A Minibinder for Valine--tRNA Ligase from Escherichia coli

The target sequence: MRYHCRHHHAAAVPQYDASQVDEAALADTEWLKQAIVAVRNIRAEMNIAPGKPLELLLRGCSADAERRVNENRGFLQTLARLESITVLPADDKGPVSVTKIVDGAELLIPMAGLINKEDELARLAKEVAKIEGEISRIENKLANEGFVARAPEAVIAKEREKLEGYAEAKAKLIEQQAVIAAL

The starting binder, 71 residues long: MPDELLEELRRERRESESPEEFRRRFEKYFGRIDEVLGELEDLYIEYPSPEVREELENFLEALIEFYRRYR

Predicted complex (target, then binder):
């Protein structure tokens, strides 16, 4: 179900084909939002320095996606902290990259020069080990019959919730390890 | 802080005589916009809740709508 601010204000806005204009504008806005979010998420997940601008490559762009980039290049480059946005031919292999899909287009951020592979794998291994320690601590607590018998149900439920969260975080880190190892 | 920034941008839009003038005024806010987005992102990382995510996304949508309407 598409979220729309609402149907109630049409009379105050001069419109000649509001339904078609609204849908195209919403699609453009959603695409731009998803693109900016995707890149900013990659920056956070890969621990990229905030001041380091990245190269963005786009592959498989529709005509609409290419138009959106051309019309909004400066905005995109600023909010996603990009030094460049380049549209690649669909058959271009491109450099080794972290990849996201937005409405069928591939957003590629080249990893060349951004990371030391050995250092990044070591960093991720430390993060996994830290989370595994937290998981073990919670599992040992929940396996303790005295604790489980005496603790309020809400406390036990919170510990199980934490365990789920750590397990999810660990799975994401393992996915990142696989991406980095394949470089 | 997102509300304050958005209200400043609404004022800039009202005071601008042309789309080009508004674009120049809007572009001066890019640094502050980036800081606000970063703060919301940091908050979401520390406290991942639907409410914080929604605030981040709503702020970004509003910014996109301001930028696109005055290109």
């Amino acid at each position: 179900m598409r979220y729309h601010c609402r149907h109630h204000h049409a009379a105050a806005v001069p419109q000649y084909d509001a339904s078609q204009v609204d849908e195209a504008a919403l699609a453009d806005t959603e695409w731009l939002k998803q693109a900016i979010v995707a890149v900013r998420n990659i920056r956070a997940e890969m621990n990229i320095a905030p001041g380091k601008p990245l190269e963005l490559l786009l592959r498989g762009c529709s005509a609409d996606a290419e138009r959106r980039v051309n019309e909004n290049r400066g905005f995109l480059q600023t909010l996603a902290r990009l030094e460049s946005i380049t549209v690649l031919p669909a058959d271009d292999k491109g450099p080794v990259s972290v990849t996201k899909i937005v409405d069928g287009a591939e957003l590629l951020i080249p990893m060349a020069g951004l990371i030391n592979k050995e250092d990044e794998l070591a960093r991720l291994a430390k993060e996994v080990a830290k989370i595994e320690g937290e998981i073990s601590r919670i599992e040992n607590k929940l396996a303790n019959e005295g604790f489980v018998a005496r603790a309020p149900e809400a406390v036990i439920a919170k510990e199980r919730e934490k365990l789920e969260g750590y397990a999810e975080a660990k799975a994401k880190l393992i996915e990142q390890q696989a991406v980095i190892a394949a470089l | 802080m997102p509300d304050e920034l958005l209200e400043e941008l609404r004022r800039e839009r009202r005071e601008s005589e042309s789309p080009e003038e508004f674009r120049r005024r809007f572009e001066k806010y890019f640094g502050r916009i980036d800081e606000v987005l970063g703060e919301l992102e940091d908050l979401y990382i520390e406290y991942p809740s639907p409410e914080v995510r929604e605030e981040l996304e709503n702020f970004l949508e509003a910014l996109i709508e301001f930028y696109r309407r005055y290109r």

The site is mostly helical. One stretch of the target presents T29, L32, K33, I36 and R40, another presents E71, N72, F75, T78 and L79, and a loop adds P50. Every structure and outcome here is computed, not measured. Replacements always belong to the binder, and we compare each design with the template, the best so far.

We begin with E41A, I64V and R71D. The binder's E41 and R71 form salt bridges with the target's R40 and E71, while I64 nestles among T29, L32, K33 and F75. Predicted binding is greatly reduced. No reliable pose emerges, and losing those charge pairs may contribute.

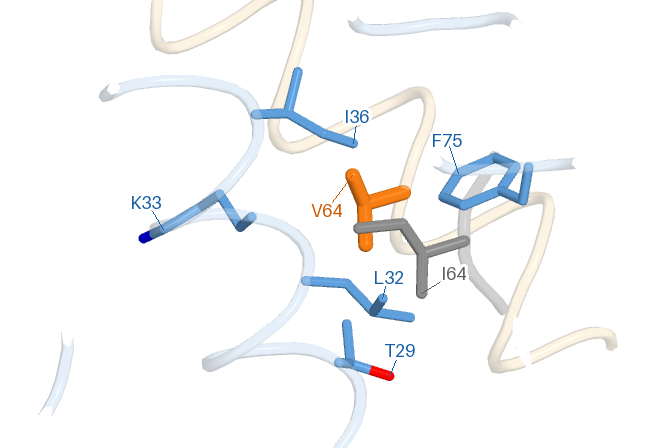
I64V beside target T29, L32, K33, I36 and F75, with the old side chain gray, the new one orange and target residues blue. These views use one predicted model apiece and draw its polar contacts as dashes; a bond that most other predictions lack is treated as absent in the text.

Next, I64V comes with F30Y, at a ring resting on the target's T78. The modelled interface deteriorates. Y30 keeps that contact, but the shorter valine misses K33, and salt bridges to target K33 and D28 disappear, suggesting a looser fit.

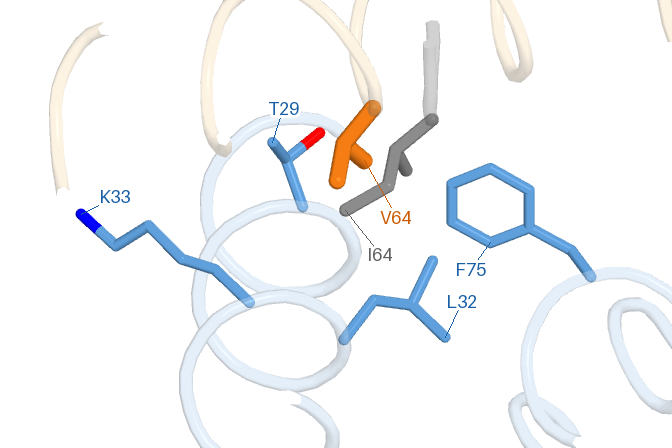
I64V with target T29, L32, K33 and F75.

F30M and I64A alter the same packing positions, and E57L removes a partner for the target's K33. This design underperforms badly in silico. It has no dependable placement, perhaps from surrendering bulk and a charge pair together.

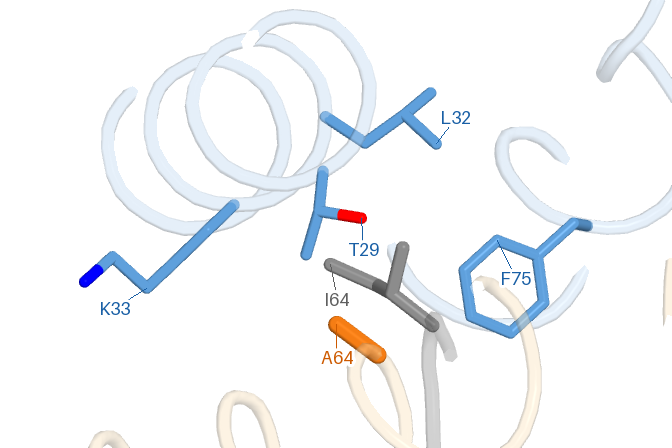
I64A with target T29, L32, K33 and F75.

Now take I64F with Y67D, where the tyrosine lies against the target's N72 and F75. The design is predicted to bind much worse. Its pose is uncertain; aspartate is presumably a poor substitute for a ring beside F75.

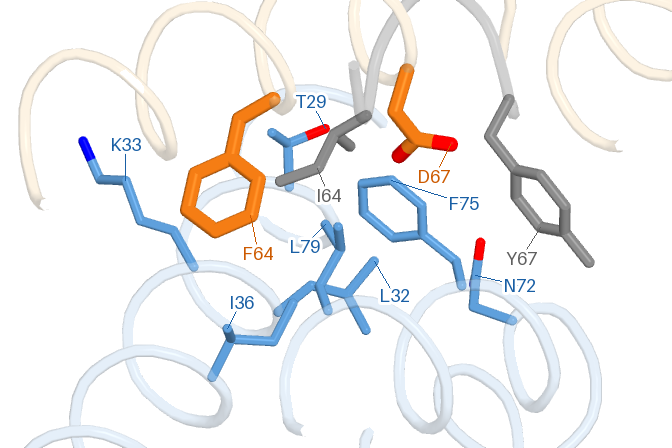
I64F and Y67D with target L32, N72 and F75.

F30R and I64E put charges at the positions facing target T78 and F75, while M1S lies outside the interface. Predicted binding is reduced. The binder docks differently, with R30 hydrogen-bonding to target N47 and E64 finding no lasting partner. The original patch probably accommodates these charges poorly.

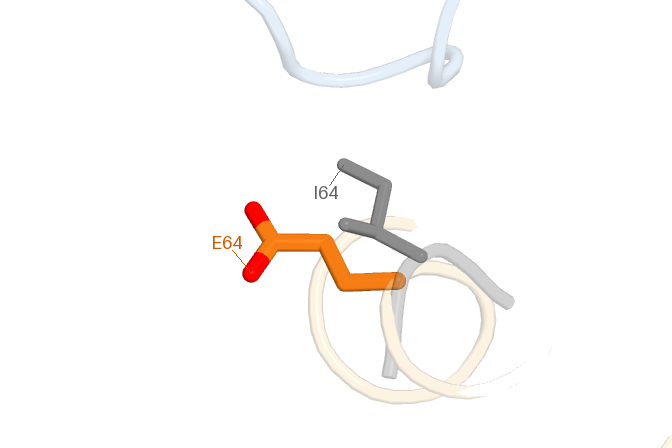
I64E, with the old binder overlaid on the new pose and no target residue near enough to draw.

F26T and L60D replace side chains that cover the target's F75 and its K33 and I36, respectively. The pair is computed to be strongly unfavorable. No convincing complex forms, plausibly because smaller, polar groups leave that nonpolar surface exposed.

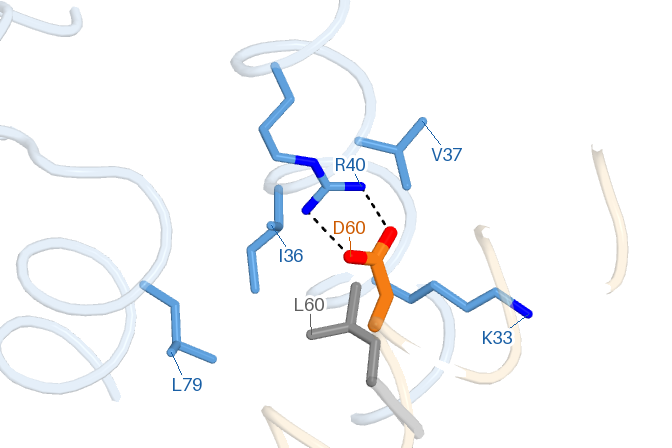
L60D with target K33, I36 and R40.

I64K changes the isoleucine beside target L32 and F75, and E65F changes a neighbor without a regular partner. The modelled interface deteriorates sharply, leaving the pose unresolved. Lysine so near the target's K33 could be repelled.

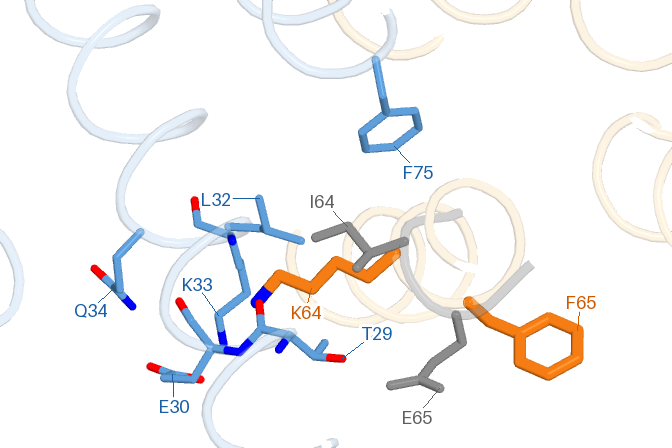
I64K and E65F, overlaid on the earlier pose, with target T29, K33 and F75.

E41R and E65K reverse charges, the former at the salt bridge to target R40. Predicted binding falls steeply. There is no trustworthy pose to inspect, but arginine facing arginine is a likely liability.

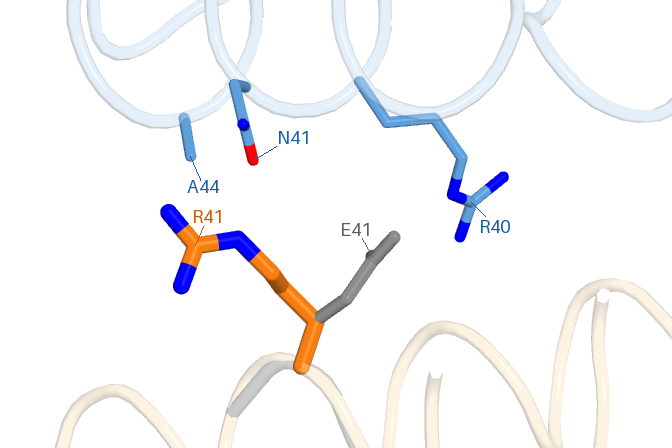
E41R, overlaid on the earlier pose, with target R40, N41 and A44.

I64M makes the side chain by target L32 and F75 more flexible, and E65D shortens its unengaged neighbor. This design underperforms in silico. Methionine keeps the isoleucine's partners, but the binder shifts and loses salt bridges to K33 and D28, which may be the cost.

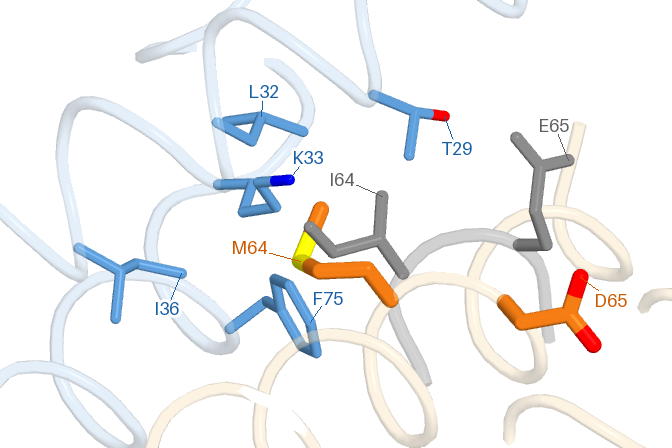
I64M and E65D with target T29, L32, K33 and F75.

With E41W and Y67K, we replace the acid paired with target R40 and the ring against N72 and F75. The combination is computed to be highly unfavorable. The model cannot place it securely; losing the ring beside F75 is one possible cause.

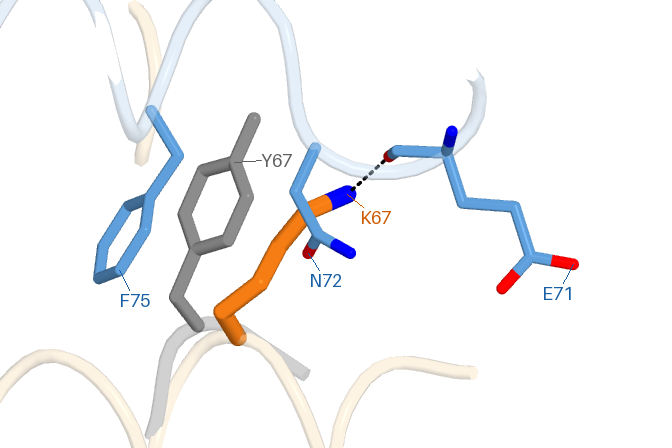
Y67K with target E71, N72 and F75.

E41D shortens the partner of target R40, while R68V removes a salt bridge to D28. Predicted binding is improved, and this becomes the template. In a shifted pose, D41 pairs with target R40 and R81 and touches P50, while V68 settles against D28, T29 and L32. The binder's R23 gains hydrogen bonds to N72 and the backbone of E71. These gains seem to outweigh the lost salt bridges, though neither replacement can claim sole credit.

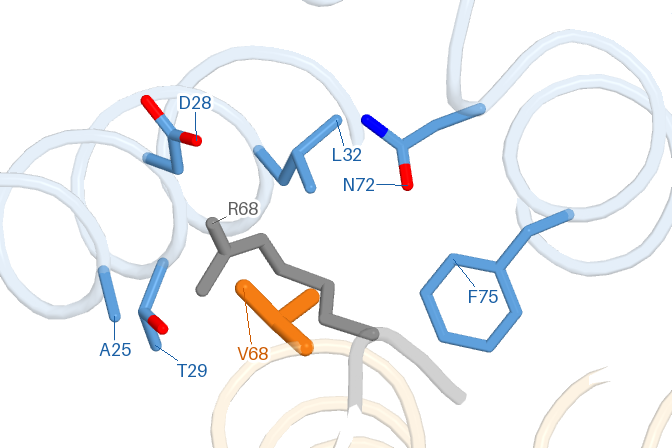
R68V with target D28, T29 and L32.

V68M lengthens that valine against target D28, T29 and L32, and Y44H changes a residue with no persistent contact. The modelled interface deteriorates. Methionine only grazes the surface, the binder moves, and R23 loses its hydrogen bonds. A compact side chain may fit better here.

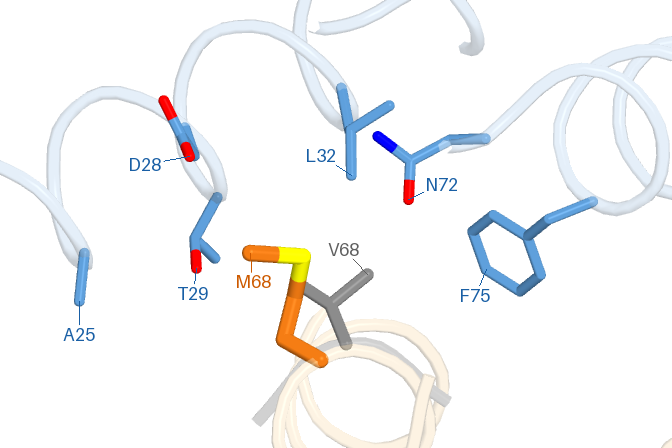
V68M with target A25, D28, T29 and L32.

D41E restores the longer acid opposite target R40 and R81, and I64V trims a residue now touching K33, I36, F75 and L79. The design is predicted to bind far worse. The salt bridges survive, but V64 trades I36 and L79 for T29 and L32, and V68 loses L32. These changes hardly explain so large a drop.

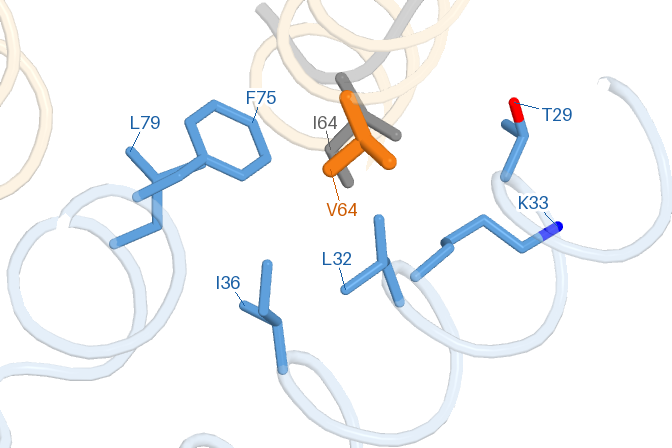
I64V with target L32, K33, I36, F75 and L79.

R23N alters the hydrogen-bond donor to target E71 and N72, and Y67R alters the ring on N72 and F75. Predicted binding is reduced. R67 takes over the hydrogen bonds and still touches F75, but N23 is idle. One arginine apparently cannot do both jobs as well.

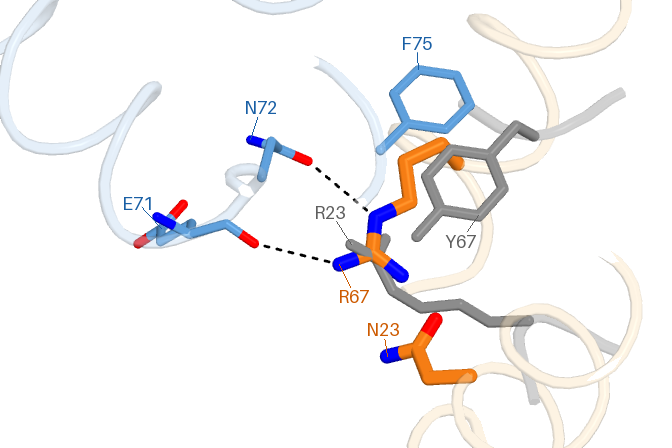
Y67R and R23N with target E71, N72 and F75.

Consider L37F, E65D and R69N, whose original residues touch target L79, pair with K33 and lean on L26, respectively. The result underperforms heavily in silico. F37 adds R40, N69 hydrogen-bonds to T29, and D65 merely brushes T29. Packing on target P50, L79 and I36 is lost elsewhere, which may matter more.

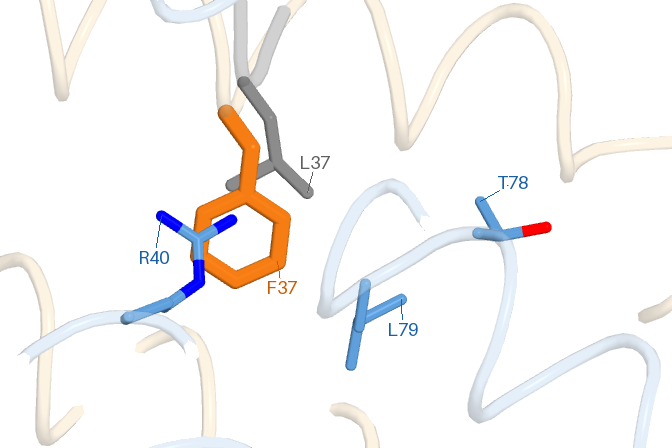
L37F with target R40, T78 and L79.

E65Q neutralizes the partner of target K33, and V68Q makes the residue against D28, T29 and L32 polar. The pair is computed to be unfavorable. Q65 scarcely reaches T29, while Q68 retains T29 and L32 and hydrogen-bonds to N72. That bond appears not to compensate for valine's compact fit.

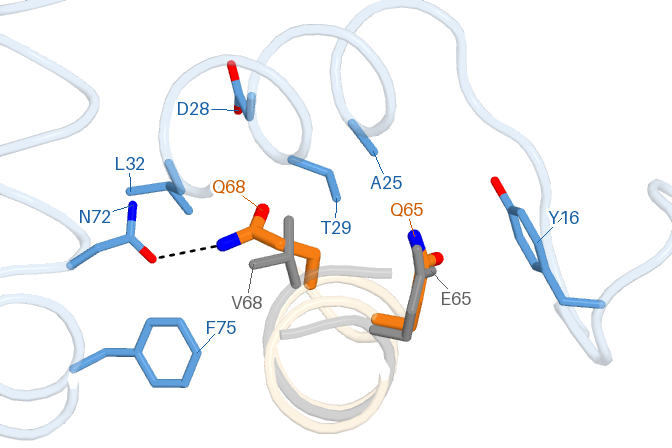
V68Q and E65Q with target T29, L32 and N72.

D34G and E65D change the acids paired with target R81 and K33. The modelled interface improves, giving us a new template. Both salt bridges vanish, with G34 skimming T78 and R81 and D65 skimming T29. The contacts do not explain the gain.

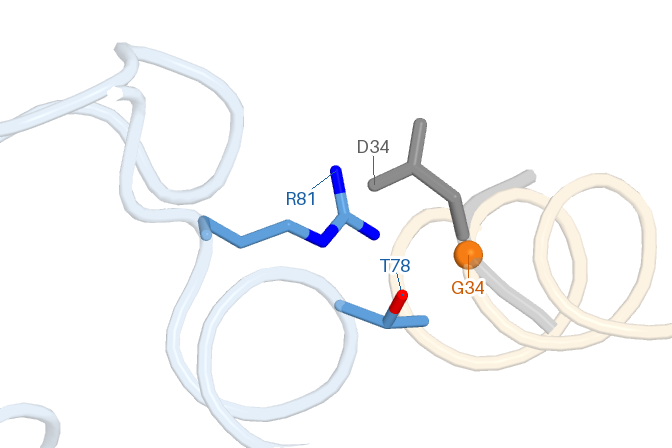
D34G with target T78 and R81.

L37Y, D41W and I64S replace the leucine on target L79, the acid at R40 and P50, and the isoleucine among T29, K33, I36 and F75. The design is predicted to bind better and is kept. Y37 spans I36, R40 and L79, W41 lies against R40, and S64 touches only K33. As the pose shifts, binder I33, D42 and I45 reach L79, P50 and A44. Aromatic rings suit arginine's flat face, and may make the larger residue at 64 dispensable.

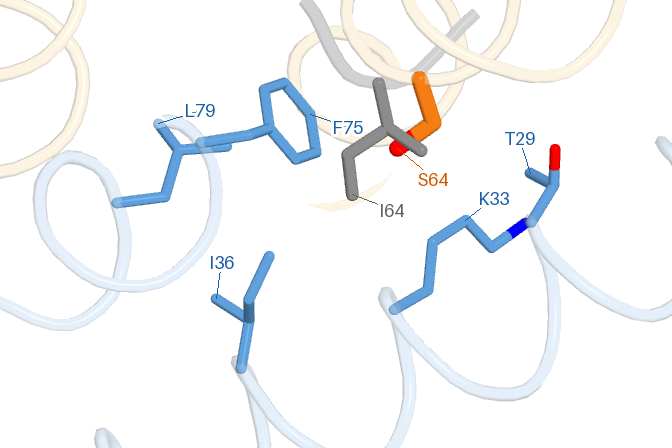
I64S with target T29, K33, I36, F75 and L79.

That design is the overall best, with a confidently modelled interface and predicted binding far better than at the start. It carries D34G, L37Y, E41W, I64S, E65D and R68V: MPDELLEELRRERRESESPEEFRRRFEKYFGRIGEVYGELWDLYIEYPSPEVREELENFLEALSDFYVRYR

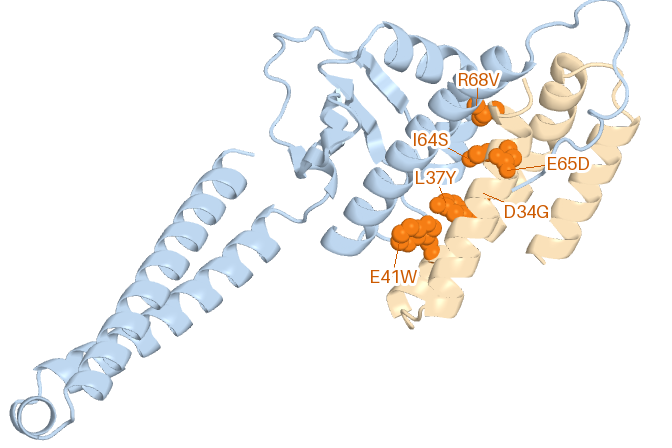
The final complex, with the target pale blue, the binder pale orange and side chains changed from the start as orange spheres.

So what does this target want? The predictions favor nonpolar coverage of its F75 and L79, supplied by the binder's F26, F30, I33, L63 and Y67, with L60 against K33 and I36. They favor a compact valine at binder position 68 beside target T29 and L32, and an arginine at 23 donating hydrogen bonds to E71 and N72. Target R40 is best served by Y37 and W41, in combination with a small serine at 64.

The predictions disfavor designs with charged replacements at binder positions 30, 60, 64 or 67, a positive charge at 41, or longer substitutes for V68, and preserving every salt bridge appears unnecessary. Since no replacement was tested alone, these preferences depend on context: W41 and D65 each appear in both losing and winning designs.